# Minibinder mutations against a Flavobacterium helix-hairpin-helix protein

The target is a helix-hairpin-helix domain-containing protein from Flavobacterium.

Target sequence: MPEVITQLNSHFKVLGTTTINKIDINNIATKELAKFPYFKYALAKEIVTYRSMNNGIKNIEDLTKIKGFPIDKIKVIALYLKF

Starting binder: SIAEIIEEYFELLIELMMDYAKDMKKARGNPEKEAEVTQAYMNPFEILYLIFLRKLFEEIEREERERRNQ

Structure prediction before any mutation:
């Protein structure tokens, strides 16, 4: 029965400590980033270039400085990124 | 408040659904592109829902603690 109890405890932990698999903007490859909404391949390339030249992307404000970043979608995009 | 959490969720959900529909319209007639659009949006939809559940659960617990402290 340890497996059933473990599964129940995992369910409770999901409700209280859910691990949300956000995109790590500083480690994702250009091609993989371009698969997500709002990231055209040209923008994904600009983002990867920016992070290389600026020692990473530290917050959502850094992204807004990149040409072509869709500022009108910032609330949605910020949900699924981590820095 | 619980009401504010629900409002924020539906506002973002509607925006995401409208953008999904727009991209599906551009992909119509091309099953490979339709599948790509759907796959791209599945993760954001799931993340939005999970964030909403977490915030809702935390707010319900916070309000319960306040009620007990009266």
């Amino acid at each position: 029965m340890p497996e059933v109890i473990t599964q129940l405890n995992s369910h409770f932990k999901v409700l209280g400590t859910t691990t949300i698999n956000k995109i790590d903007i500083n480690n994702i490859a250009t091609k993989e980033l371009a698969k997500f909404p709002y990231f055209k391949y040209a923008l994904a390339k600009e983002i990867v270039t920016y992070r290389s030249m600026n020692n990473g992307i530290k917050n959502i404000e850094d992204l807004t400085k990149i040409k072509g970043f869709p500022i009108d979608k910032i609330k949605v995009i910020a949900l699924y990124l981590k820095f | 408040s619980i009401a504010e959490i629900i409002e924020e969720y539906f506002e973002l959900l509607i925006e995401l659904m409208m953008d999904y529909a727009k991209d599906m319209k551009k992909a119509r007639g091309n099953p490979e592109k339709e599948a790509e659009v759907t796959q791209a949006y599945m993760n954001p939809f799931e993340i939005l829902y999970l964030i909403f559940l977490r915030k809702l659960f935390e707010e319900i617990e916070r309000e319960e603690r306040e009620r007990r402290n009266q």

All structures and effects on binding are computed rather than measured.

## 1. Y41→Q

Y41→Q in the binder is predicted to weaken binding greatly. In helix 2, Y41 rests against target P37, whereas the glutamine variant cannot be placed reliably. Aromatic rings stack well on proline, which may explain the loss. The starting design is retained.

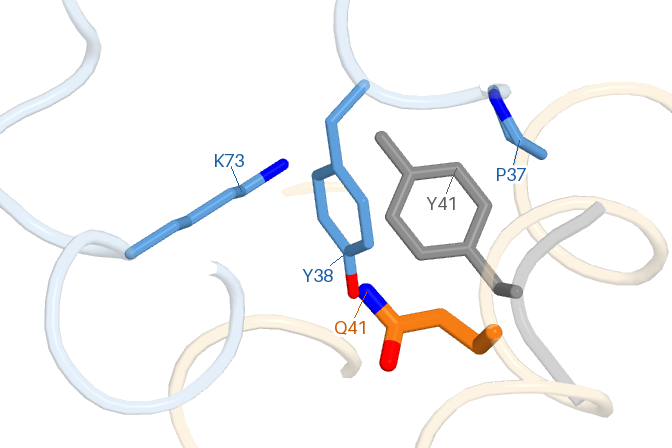
Y41→Q, old side chain gray and new orange, with target P37, Y38 and K73 in blue. Each close-up shows one of several predicted models, with close polar atoms joined by dashes; the discussion ignores those that don't recur across predictions.

## 2. A40→P/P44→Y/I47→L/R54→E

A40→P/P44→Y/I47→L/R54→E within helix 2 disfavors predicted binding and is dropped. The original residues contact target I20, P37 and Y80, and R54 hydrogen-bonds to the target T18 backbone. No dependable complex emerges. Glutamate cannot donate that bond, but any of the mutations could be responsible.

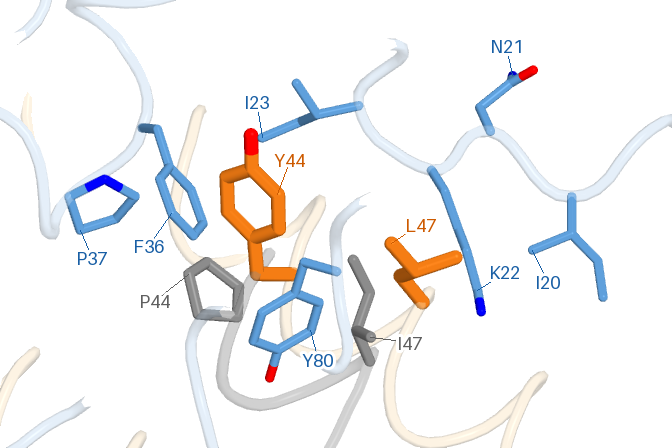
I47→L/P44→Y with target I20, P37 and Y80.

## 3. N43→T/L50→R

N43→T/L50→R is expected to leave the binder holding the target much more tightly, making this the best design so far. In helix 2, position 43 releases target F36, and position 50 keeps target I20 but loses T18. Binder I51 gains target K22. These modest changes do not explain so large a gain.

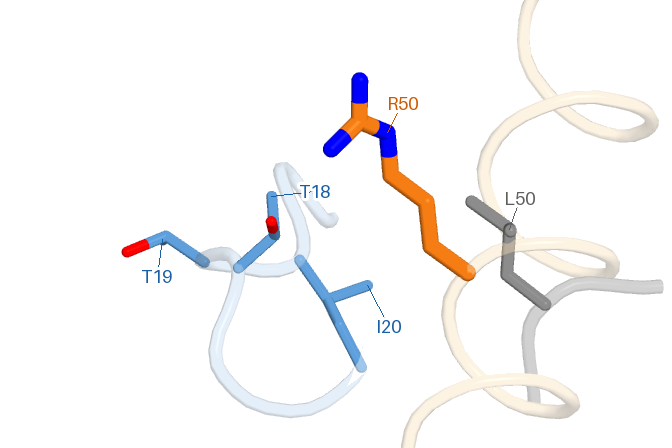
L50→R with target T18, T19 and I20.

## 4. L16→M/L48→M/R54→Y/F57→Y

Predicted affinity for L16→M/L48→M/R54→Y/F57→Y declines sharply from design 3, which stands. Position 16 in helix 1 trades target Y38 for V76. Position 54 loses its bond to target T18, and both it and binder R50 leave target I20. New contacts, including M48 with target L79 and Y57 with target F12, apparently fail to compensate.

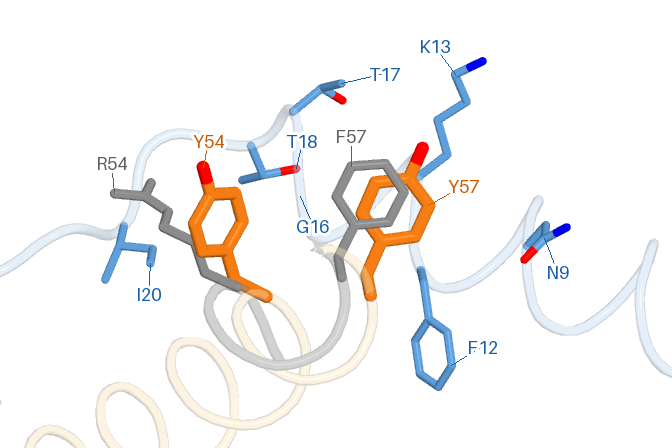
F57→Y/R54→Y with target F12, G16, T18 and I20.

## 5. P44→L

Following P44→L, the target is predicted to be bound better than by design 3, and the mutation is kept. Leucine retains target F36, P37 and Y80, adding contact with Y38 and a backbone hydrogen bond to Y80. It plausibly fills this aromatic patch better, while restoring the backbone NH that proline denies helix 2.

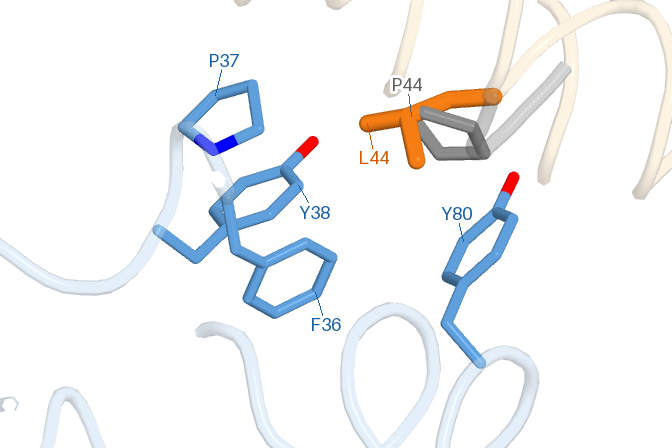
P44→L with target F36, P37, Y38 and Y80.

## 6. E8→D/L12→D/R54→S/F57→D

E8→D/L12→D/R54→S/F57→D greatly weakens modelled binding relative to design 5 and is discarded. Beforehand, E8 forms a salt bridge with target K75, L12 lies against target K75 and L79, and R54 engages target T18 and I20. The variant's placement is uncertain, but a charge beside nonpolar target L79 is one possible cost.

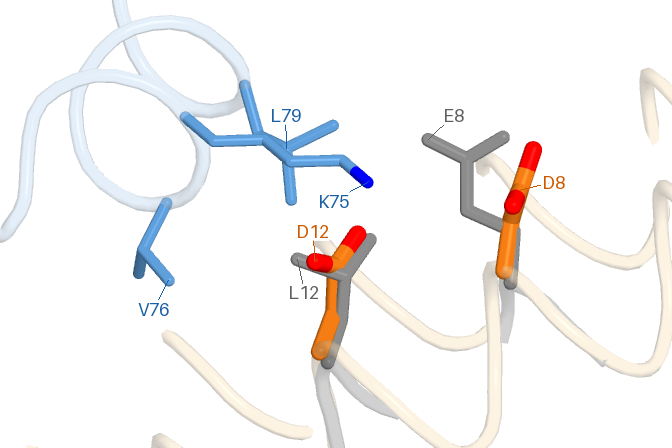
L12→D/E8→D superimposed on the earlier pose, with target K75, V76 and L79.

## 7. L12→Y/A40→Q/I47→Q/R50→L

L12→Y/A40→Q/I47→Q/R50→L within the binding region favors predicted binding, and this replaces design 5 as the best design so far. The binder shifts, and Q47 hydrogen-bonds to the backbone of target T19 and N21, which isoleucine's side chain cannot do. Y12 adds target V76, Q40 adds target K35, and binder F52 reaches target L79. Position 50 exchanges a bond to the target T19 backbone for nonpolar contact with target F12 and I20. No mutation can be credited alone.

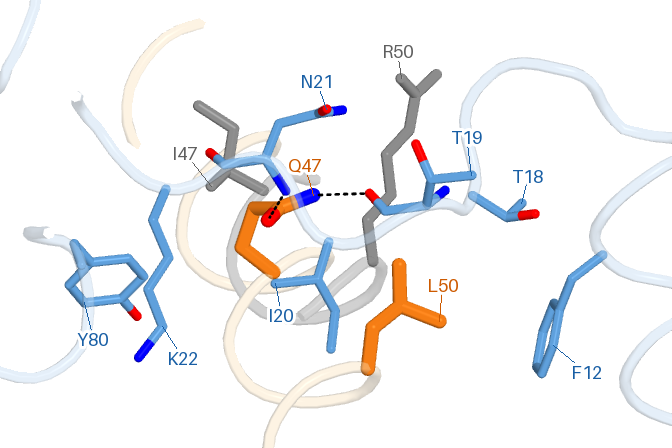
R50→L/I47→Q with target F12, T19, I20 and N21.

## 8. E61→F

E61→F is expected to leave binding about as tight as in design 7 and is not adopted. Late in helix 2, E61 only grazes target I5, and phenylalanine finds no lasting partner, suggesting a peripheral position.

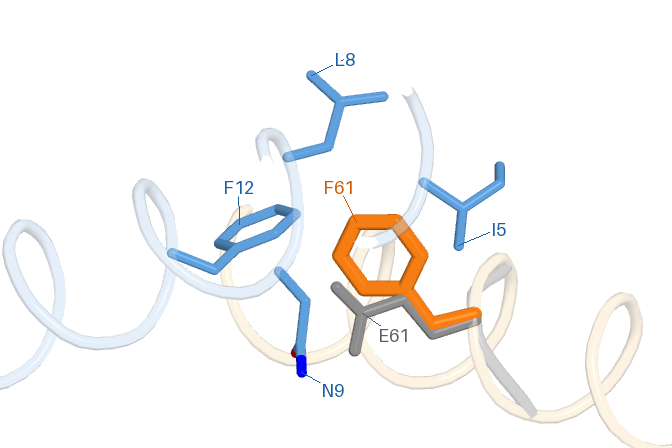
E61→F with target I5, L8 and F12, the old binder superimposed on the new pose.

## 9. Y49→Q/F52→Y

Computed affinity for Y49→Q/F52→Y shows no clear departure from design 7, which is retained. In helix 2, position 49 gains firmer contact with target F12, while position 52 loosens against target L79. The effects may cancel, or both may be small.

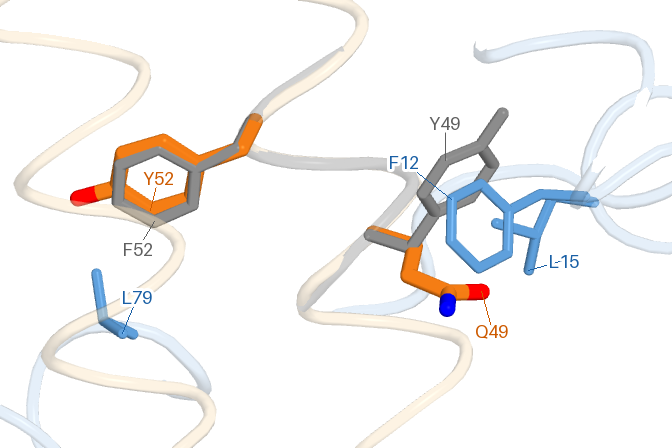
Y49→Q/F52→Y with target F12, L15 and L79, the old binder superimposed on the new pose.

## 10. Q47→W

Following Q47→W, the target is predicted to be bound worse than by design 7, so glutamine stays. Tryptophan touches target N21, K22, I23 and Y80 but forfeits the hydrogen bonds to T19 and N21. This loop's backbone appears better served by an amide than by added bulk.

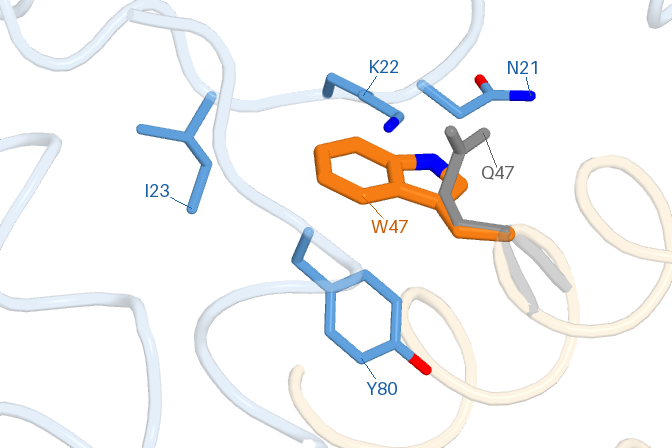
Q47→W with target N21, K22, I23 and Y80, the old binder superimposed on the new pose.

## 11. L44→F/E46→Q/L48→G/F57→D

L44→F/E46→Q/L48→G/F57→D in helix 2 severely weakens predicted binding, leaving design 7 in place. The mutations alter L44 in the aromatic patch and F57, which now sits against target I5 and L8. No reliable complex results. Crowding at 44, a helix-loosening glycine and a charge facing nonpolar residues are all possible causes.

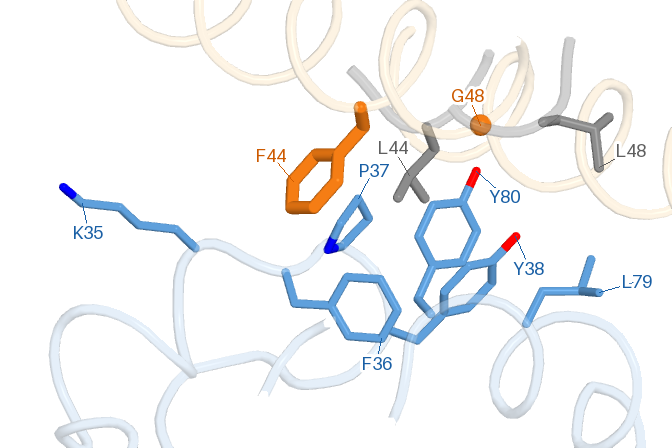
L44→F/L48→G with target F36, Y38, L79 and Y80.

## 12. Y12→I/D19→V

Y12→I/D19→V within helix 1 strongly disfavors computed binding relative to design 7 and is rejected. V19 still touches target Y38 but loses aspartate's hydrogen bond to it and the salt bridge with target K73. I12 loses target K75, which pairs with binder E8. The missing polar contacts probably matter, although binder Q40 also disengages.

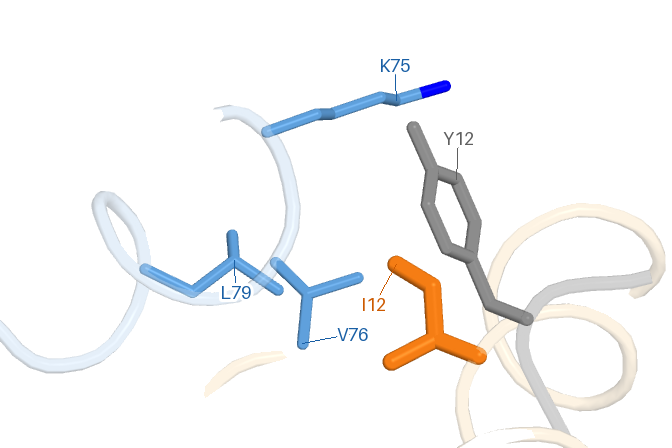
Y12→I with target K75, V76 and L79.

## 13. Q40→N/L48→A/I51→A/E64→K

Q40→N/L48→A/I51→A/E64→K is expected to leave binding far looser than in design 7, which stands. N40 gains a hydrogen bond to the target K35 backbone, but binder positions 47 and 51 lose target I20. Binder Y12 and F52 also release target V76 and L79, respectively. The small alanines may undermine nonpolar packing.

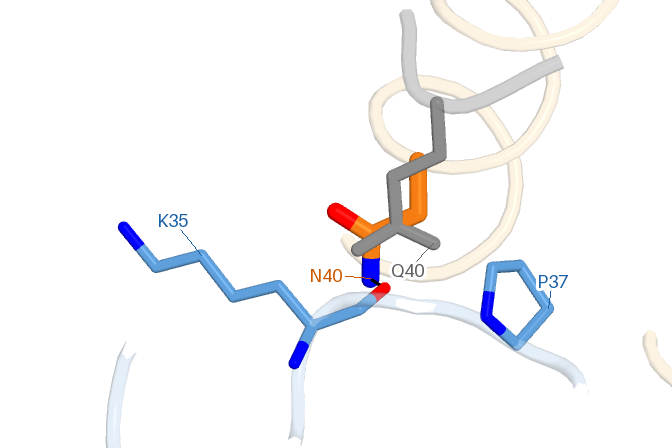
Q40→N with target K35 and P37.

## 14. D23→W/L44→I/Q47→M/F57→D

Predicted affinity for D23→W/L44→I/Q47→M/F57→D falls far below design 7, and the set is dropped. D23 only brushes target P37, whereas L44, Q47 and F57 are well engaged. Without a trustworthy model the cause is unclear, although methionine cannot reproduce glutamine's bonds to the target backbone.

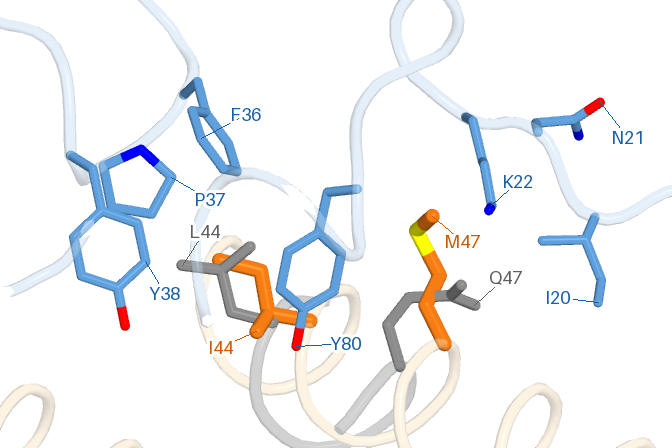
L44→I/Q47→M with target I20, N21, P37 and Y80.

## 15. L16→W

Following L16→W, modelled binding is worse than in design 7, so leucine stays. Position 16 leaves target Y38 and only skims Y80. Binder L44 also loses target Y38 and its hydrogen bond to Y80, suggesting that the large ring disturbs neighboring packing.

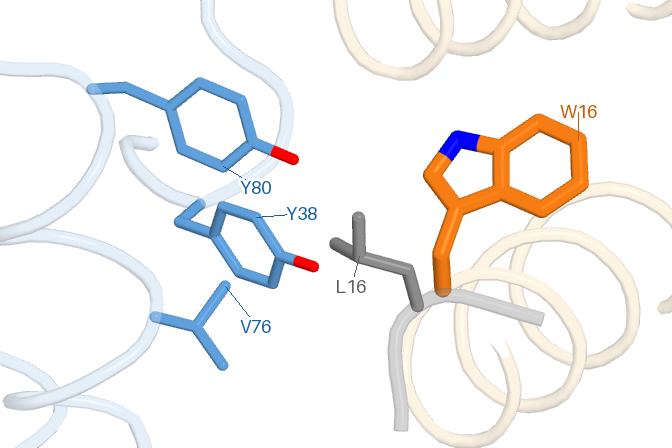
L16→W with target Y38, V76 and Y80.

## 16. L16→F/Q40→R/Q47→K/R54→N

L16→F/Q40→R/Q47→K/R54→N greatly weakens predicted binding, and design 7 is kept. The variant has no well-defined bound arrangement. Q40 and Q47 originally touch target K35 and N21, so the new positive charges might be repelled by target K35 and K22. Contacts with target Y38 and I20 are also at risk.

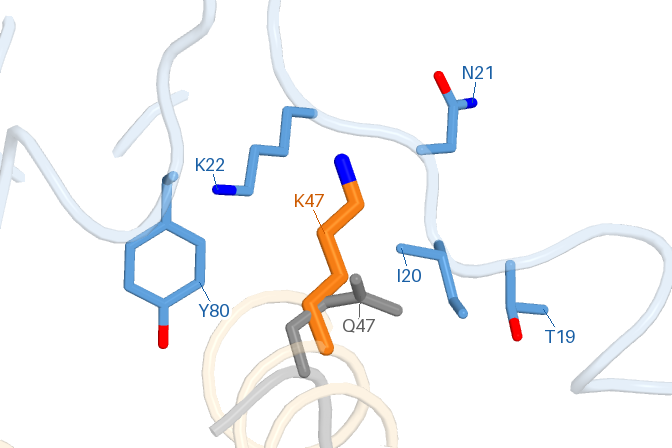
Q47→K with target T19, N21 and K22.

## 17. Q40→N/Y41→F/Q47→M/I60→V

Q40→N/Y41→F/Q47→M/I60→V within helix 2 strongly disfavors modelled binding relative to design 7 and is discarded. M47 lacks the bonds to target T19 and N21, F41 leaves target P37, and V60 leaves target M1. Binder L16 and D19 also lose target Y38, so the disruption spans both helices.

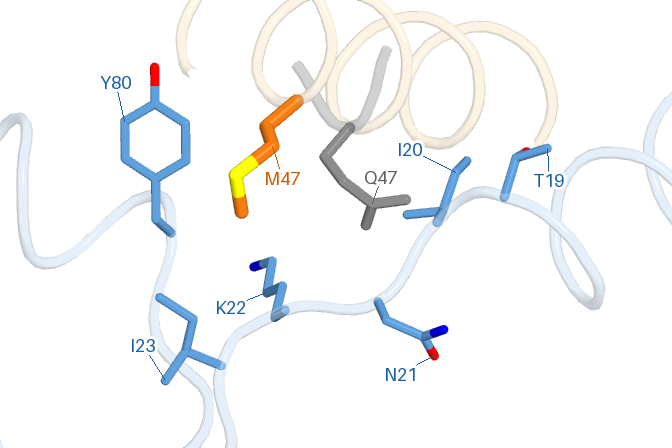
Q47→M with target T19, N21, I23 and Y80.

## 18. Q40→L/L44→R/I60→L/E64→D

Q40→L/L44→R/I60→L/E64→D is expected to leave binding much weaker than in design 7 and is rejected. The variant cannot be positioned with confidence. Replacing L44 with a charged residue among target F36, P37, Y38 and Y80 is a plausible cause, though it is not tested alone.

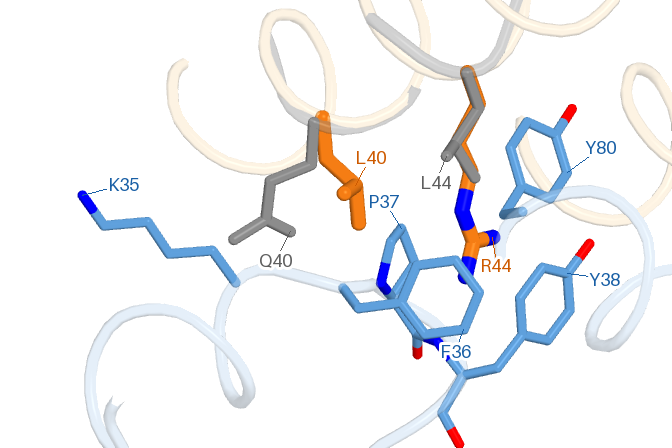
L44→R/Q40→L superimposed on the earlier pose, with target K35, P37 and Y80.

## Final design and predicted preferences

Design 7 is the best overall, with predicted binding far better than at the start. It carries L12→Y/A40→Q/N43→T/P44→L/I47→Q, with position 50 back to leucine.

Final binder: SIAEIIEEYFEYLIELMMDYAKDMKKARGNPEKEAEVTQQYMTLFEQLYLIFLRKLFEEIEREERERRNQ

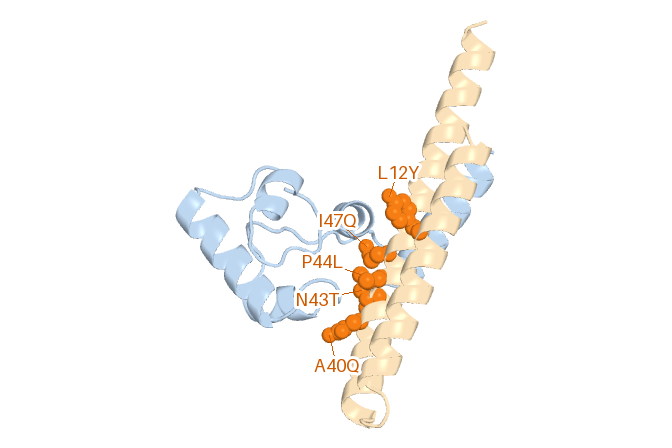
The final complex, target pale blue and binder pale orange, with side chains that differ from the start as orange spheres.

The predictions favor leucine at binder position 44 against target F36, P37, Y38 and Y80, supported by L16 and Y41. At 47 they favor glutamine, which hydrogen-bonds to the backbone of target T19 and N21. Single mutations support each of these choices.

Less directly, combined mutations point to tyrosine at 12 beside target K75, V76 and L79, and aspartate at 19 for target Y38 and K73. They also favor keeping binder L50, I51 and R54 around target I20, and a nonpolar F57 near target I5 and L8.

Tryptophan at 16 or 47 and glutamine at 41 are disfavored. So are combinations that put charge at 12, 44 or 57, shrink 48 and 51, or remove the amide at 47. The changes tried at 49, 52 and 61 make little predicted difference.